# Fitting a nanobody to a YCII-related domain

A protein surface that mixes greasy and charged groups poses an awkward chemical problem. A binder has to cover the nonpolar parts closely without stripping water from polar groups that it cannot pair with. The site here, on a YCII-related domain-containing protein from Actinomycetes, was such a surface: mostly helical, with alanine, proline, leucine and tryptophan lying among glutamine, arginine and aspartate.

Target sequence: MQYCLLMHYQEGPEAGLSEEDMAPARAAFARYADDLDAAGVLIGTQVLQSASATTTYTARNGKPEIQDGPFAETRERLGGVFVIDVPDLDAALQWAGRCPAAQWGSVEVRPVAVTYARGTGWYTP

Starting nanobody (VHH) sequence: QLQLVESGGGLVQAGGSMRLSCAASRNISKDAVGWHRQAPGKQRELVANIFFKYTIYADSVKGRFTISRDNTKNTVYLQMNSLKVEDTAVYYCAAFDFDDLDEYWGQGTQVTVSS

This is the structural model for those sequences.
Amino acid sequence: MQYCLLMHYQEGPEAGLSEEDMAPARAAFARYADDLDAAGVLIGTQVLQSASATTTYTARNGKPEIQDGPFAETRERLGGVFVIDVPDLDAALQWAGRCPAAQWGSVEVRPVAVTYARGTGWYTP
Amino acid sequence: QLQLVESGGGLVQAGGSMRLSCAASRNISKDAVGWHRQAPGKQRELVANIFFKYTIYADSVKGRFTISRDNTKNTVYLQMNSLKVEDTAVYYCAAFDFDDLDEYWGQGTQVTVSS
């Protein structure tokens, strides 16, 4: 089964942290990816830029609307995702508990319904 | 194996201050380390956590409590100011070790806030 581990946390600069302050936690995320890969469960990861780099598009009001910034203003921002292939939810929660983001944010664990891979097309994981 | 020893608890009057210390048996600069508390008849709750420079606080203690770390002493501190009777609990130091993926707990220190 594939699961998304959706990481939500307060961004370091909004908490008054410098780039130097944040660098060790980034190294911990790199180590986490290596651990997932060594365990043979890592499908992929996307670590996002700051929510301030977001552009939001909608046409729900009958024409294109573009907004600087995220769709919703929240204290904890979506910071990235790890996609993992594990036997069940208990295994996924073990990995979520090992995620560095759990130490100052939240890890939302959601099963993948369907995925698309370049060269393969759509498949159910 | 990581050992954690809390100190600095005791009796204090409401409005007072107290500092808890958590001494680790090894370098904890890469660990997530925090304070939890358990009042009689209640579930244990997170009070504060520190991971590198990232900190988190329970809403009930924000602005009154400060977590800090001295990596040269392998020690984590909880500075508690403006103490209230509802802060009365056993305070536990806990660490998450990312190398062995395991949790380590101290034995706890009693904090009693009297009116």

Every structure and outcome below came from predicting a complex and scoring its interface, and none was confirmed by experiment. Each mutant carried one substitution and was compared with the current lead, initially the starting nanobody. Residues are numbered sequentially along each chain, not by an antibody scheme.

## 1. F to E at position 98

Changing F to E at position 98, in the binder's CDR3 loop, was strongly disfavored by the calculation. The phenylalanine had rested against target P100 and Q103, whereas the mutant could not be placed reliably on the target. A carboxylate is costly to remove from water, which probably made it a poor replacement for a nonpolar ring.

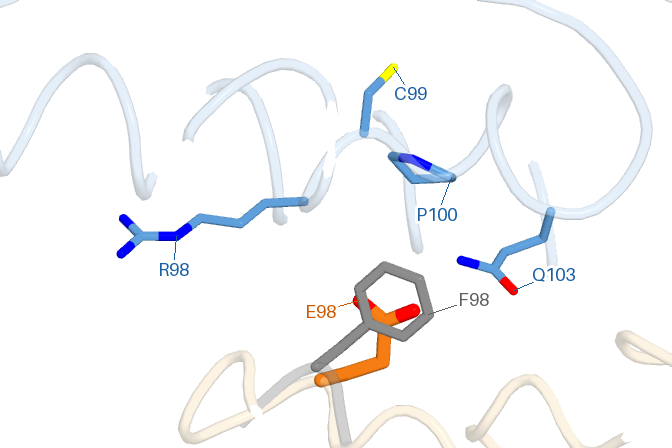
F to E at position 98, laid onto the earlier design's pose, with the old side chain in gray, the new one in orange and target R98, C99, P100 and Q103 in blue. Each close-up shows one of several predicted models, with close polar atoms joined by dashes; the text follows the consensus of the predictions, so the two can differ.

## 2. F to I at position 96

The mutant with F to I at position 96, also in CDR3, was inferior by the score. Binder F96 had only grazed target G97, R98 and Q103, yet isoleucine left the binding arrangement uncertain. Such light contact hardly explained the loss, so the ring may also have supported the shape of its own loop.

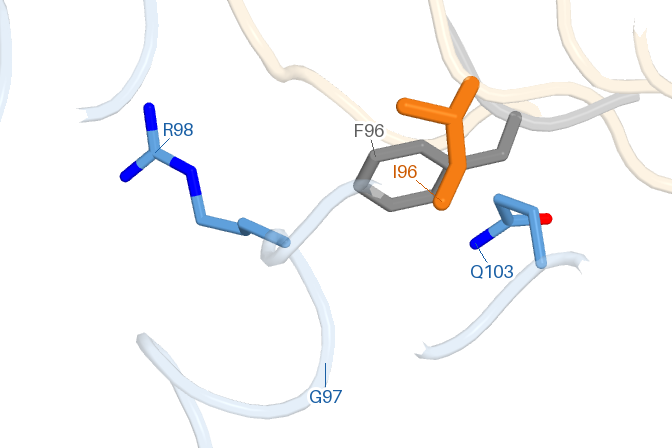
F to I at position 96, beside target G97, R98 and Q103.

## 3. N to S at position 49

With N to S at position 49, in CDR2, the nanobody was expected to be a weaker binder. The asparagine had formed hydrogen bonds to both the backbone and the side chain of target Q103, and no dependable complex emerged without it. Serine is shorter and lacks the amide's separate donor and acceptor groups, so it probably could not serve both partners.

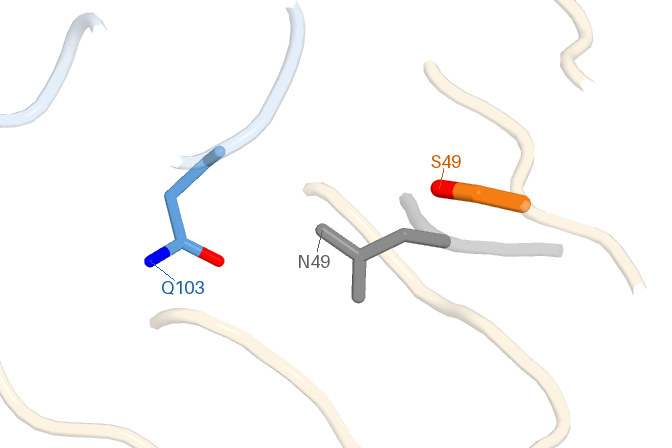
N to S at position 49, with target Q103.

## 4. F to R at position 96

Substituting F to R at position 96 gave a mutant far inferior by the score. The ring's glancing contacts with target G97, R98 and Q103 gave way to an unresolved binding mode. Besides removing the aromatic group, arginine would have brought a positive charge near target R98, a possible reason that it fared worse than isoleucine.

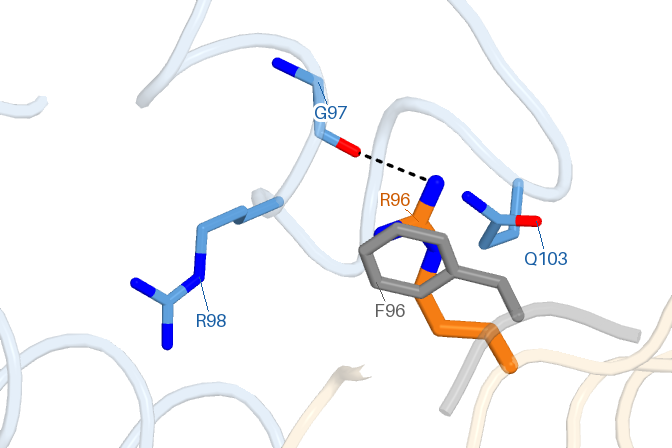
F to R at position 96, near target G97, R98 and Q103.

## 5. F to W at position 52

The calculation disfavored F to W at position 52, in CDR2. Phenylalanine had lain against P24 and A25 on a target helix, while the tryptophan mutant found no convincing placement. Both residues are aromatic, which suggested that the larger indole was hard to accommodate.

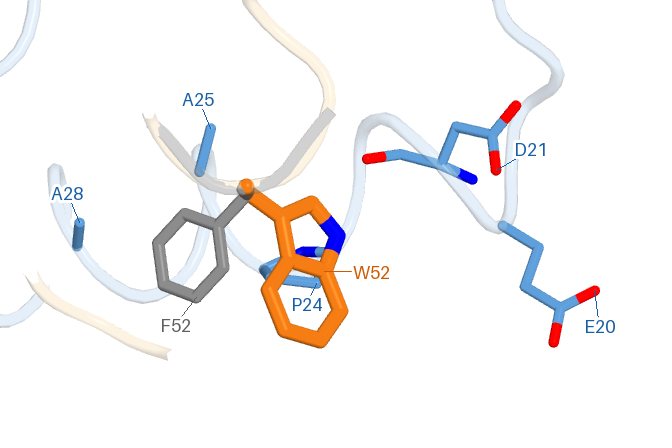
F to W at position 52, laid onto the earlier design's pose, with target E20, D21, P24, A25 and A28.

## 6. F to V at position 52

The calculation favored F to V at position 52, and this mutant became the current lead. Where phenylalanine had met target P24 and A25, valine sat against L17 and D21, and the nanobody shifted on the target.

Binder F51 traded target P100 and Q103 for L17 and M22, binder Y54 reached target A15, and binder K53 left target D21. The smaller side chain seemed to let CDR2 settle around the nonpolar patch at target L17, a reading consistent with the poor result for tryptophan.

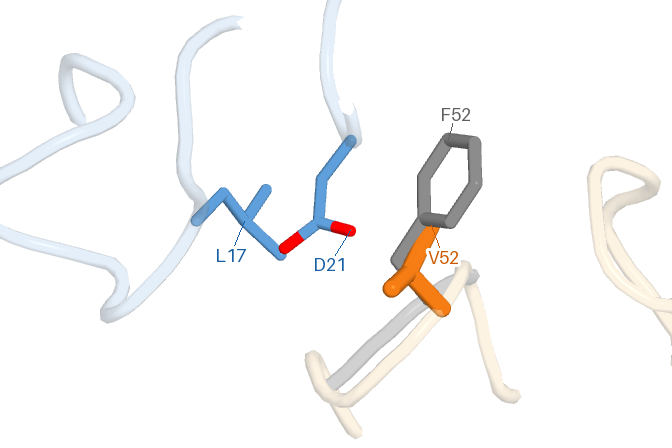
F to V at position 52, with the old binder laid onto the new pose beside target L17 and D21.

## 7. F to L at position 96

On the V52 background, F to L at position 96 was expected to give a weaker binder. In the shifted complex, the ring leaned on target R98, P100 and Q103. Leucine retained only Q103, and binder F51 also lost touch with target M22. Hydrophobicity alone apparently could not replace the reach and flat face of phenylalanine.

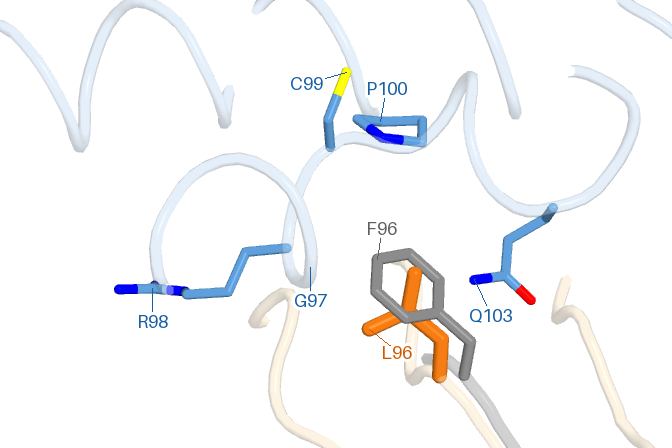
F to L at position 96, among target G97, R98, C99, P100 and Q103.

## 8. Y to I at position 54

The CDR2 substitution Y to I at position 54 was superior by the score and joined V52 in the current lead. Tyrosine had contacted target A15 and W104, and isoleucine kept both while adding L17. A compact, branched hydrocarbon plausibly fitted this nonpolar cluster better than a long phenol. Elsewhere, binder F51 moved from target L17 to A25, and the backbone of binder L101 lost a hydrogen bond to target R98.

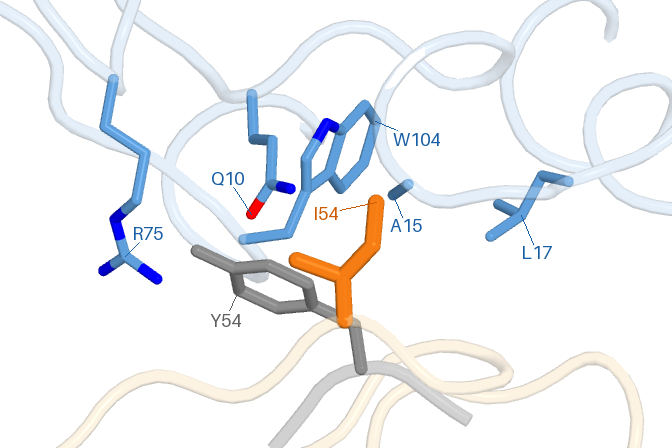
Y to I at position 54, with target Q10, A15, L17, R75 and W104.

## 9. F to L at position 96, with I54 present

Repeated on the new lead, F to L at position 96 was again disfavored by the calculation. Contact with target R98 and Q103 shrank to Q103 alone, and the salt bridge between binder D99 and target R31 disappeared. The same outcome on two backgrounds strengthened the case for a ring here.

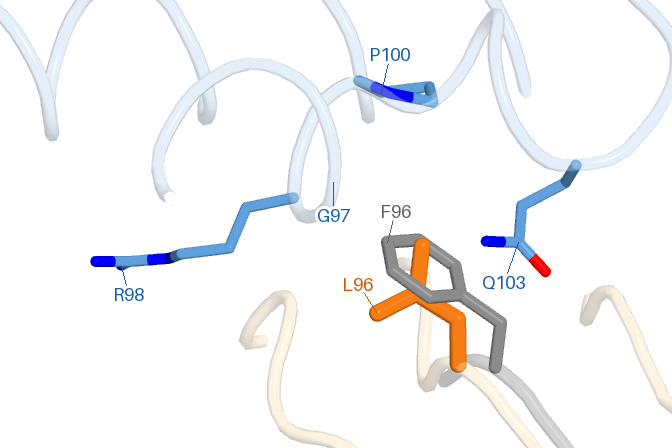
F to L at position 96, next to target G97, R98, P100 and Q103.

## 10. T to E at position 55

Changing T to E at position 55, in CDR2, left the score essentially level, and the current lead kept its threonine. Neither side chain made lasting contact with the target. Although both neighbors in the chain belonged to the interface, this position probably left the new charge in water.

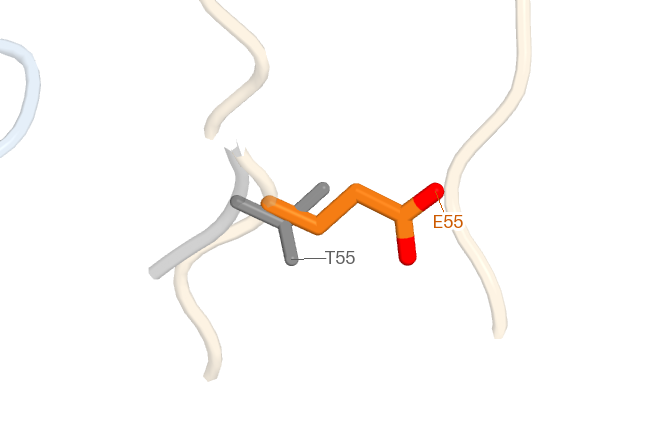
T to E at position 55, with no target residue close enough to be drawn.

## 11. D to Q at position 99

The calculation was indifferent to D to Q at position 99, in CDR3, so the substitution was not retained. Aspartate had held target R31 through a salt bridge and a hydrogen bond from the binder's backbone. Glutamine preserved only the hydrogen bond. The charge pair therefore seemed to add little, as often happens when water competes for both partners.

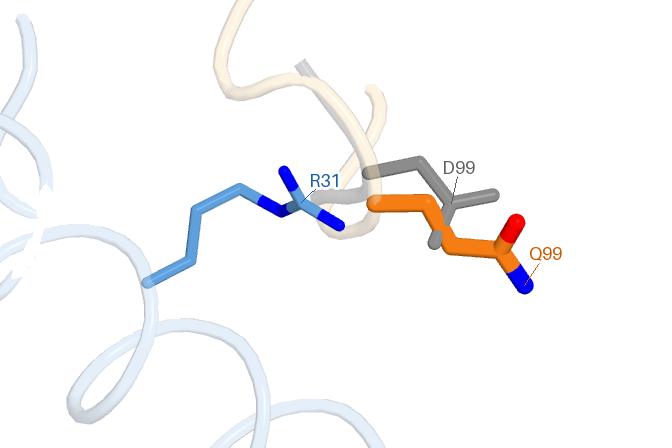
D to Q at position 99, with target R31.

## 12. D to E at position 99

The mutant carrying D to E at position 99 was comparable by the score, and the current lead stood. Glutamate maintained both the backbone hydrogen bond and the salt bridge to target R31. Together with the glutamine result, this suggested that neither the charge nor the exact length of the side chain mattered much.

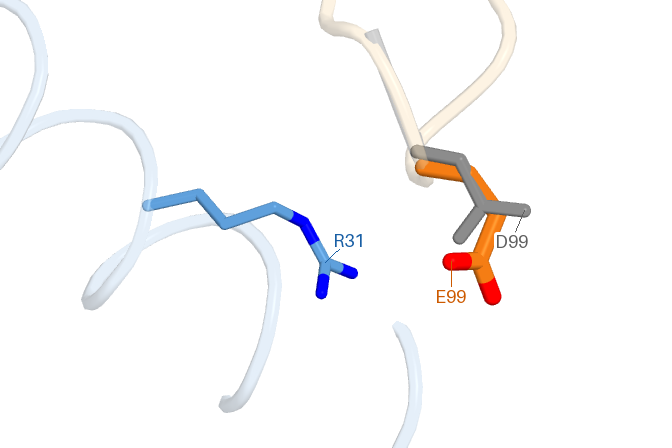
D to E at position 99, beside target R31.

## 13. F to W at position 51

With F to W at position 51, in CDR2, the nanobody was expected to be a stronger binder, and it became the current lead. Phenylalanine had touched target M22, A25 and W104, whereas tryptophan spanned L17, A25 and W104. The broader indole may have filled this hydrophobic space more completely. The gain came even though binder F98 gave up its contacts with target P100 and Q103.

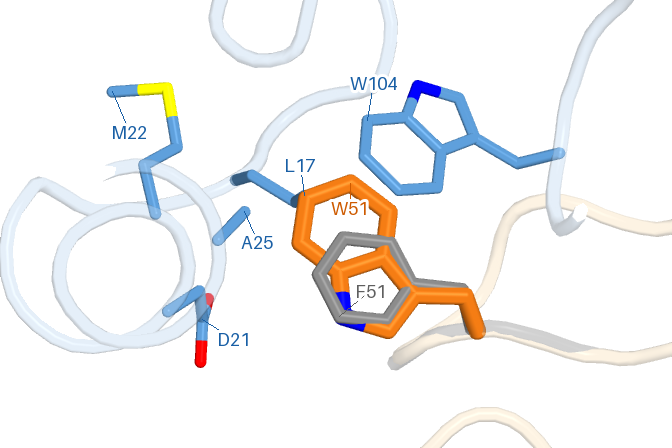
F to W at position 51, among target L17, D21, M22, A25 and W104.

## 14. F to R at position 98

The substitution F to R at binder position 98 was far inferior by the score. By this stage the ring lay against target P24, A25, A28 and W104, and arginine yielded no trustworthy complex. Those nonpolar side chains offered no countercharge. Since glutamate had also done badly, the likely cause was the exchange of a hydrophobic ring for a charge of either sign.

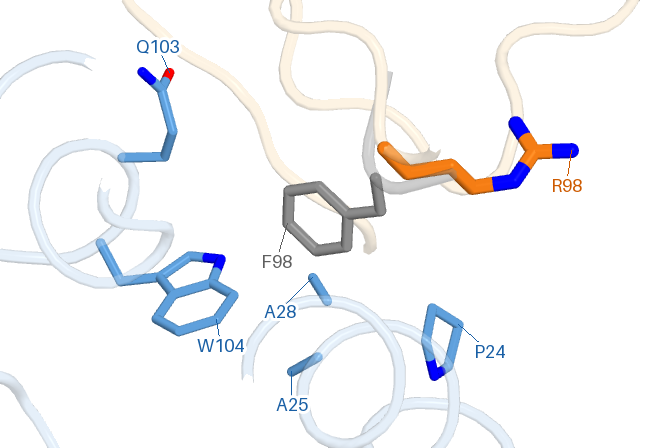
F to R at binder position 98, with target P24, A25, A28, Q103 and W104.

## 15. K to R at position 53

Predicted binding was about the same after K to R at position 53, in CDR2, and lysine stayed. Both residues formed a hydrogen bond to the backbone of target G16 and rested on L17, although arginine lost the packing against G16. Either long, flexible hydrogen bond donor seemed adequate beside this target loop.

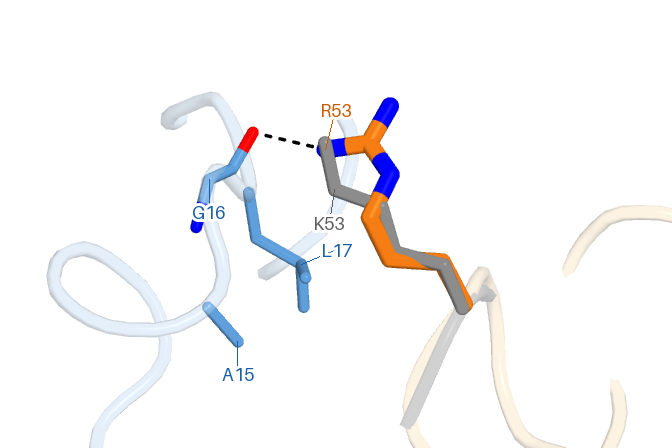
K to R at position 53, alongside target A15, G16 and L17.

## 16. A to V at position 32

In CDR1, A to V at position 32 was neither favored nor disfavored by the calculation and was not carried forward. Alanine had touched target Q103, and valine reached W104 as well, but binder N49 lost its hydrogen bond to the side chain of Q103. The added packing and the lost bond may have roughly canceled.

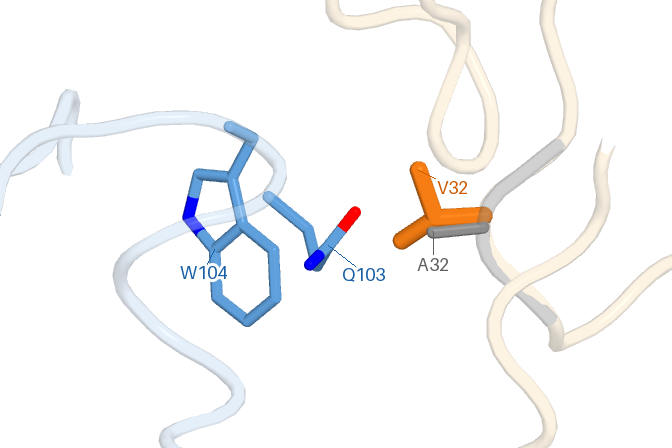
A to V at position 32, near target Q103 and W104.

## What the target asked of a binder

The best design was mutant 13, which combined F to W at position 51, F to V at position 52 and Y to I at position 54. It was far superior to the start by the score, and its interface was predicted with moderate confidence.

Final sequence: QLQLVESGGGLVQAGGSMRLSCAASRNISKDAVGWHRQAPGKQRELVANIWVKITIYADSVKGRFTISRDNTKNTVYLQMNSLKVEDTAVYYCAAFDFDDLDEYWGQGTQVTVSS

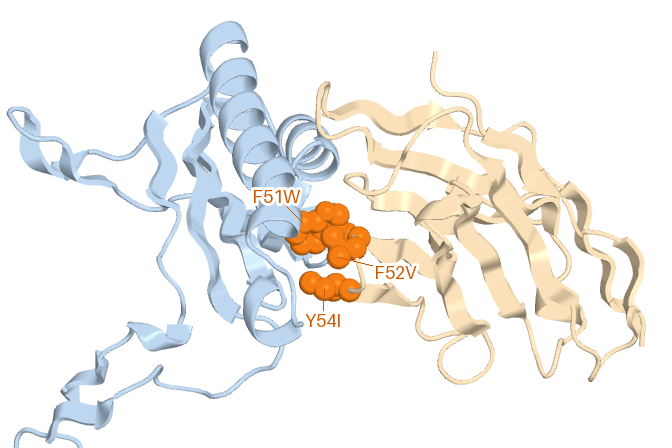
The whole final complex, with the target in pale blue, the binder in pale orange and the side chains that differ from the start as orange spheres.

The predictions favored a CDR2 that covered target L17 and W104 with hydrophobic side chains of particular sizes: a broad tryptophan at 51, a small valine at 52 and a branched isoleucine at 54. In CDR3 they favored keeping both phenylalanines, binder F96 against target R98, P100 and Q103, and binder F98 against target P24, A25, A28 and W104.

Among polar contacts, the calculations preferred the amide of binder N49 paired with target Q103. They were more permissive at binder positions 32, 53, 55 and 99, where the alternatives tried made little difference. The changes they argued against were serine at 49, a bulky aromatic at 52, an aliphatic replacement at 96 and, most strongly, a charged residue in place of the ring at 96 or 98.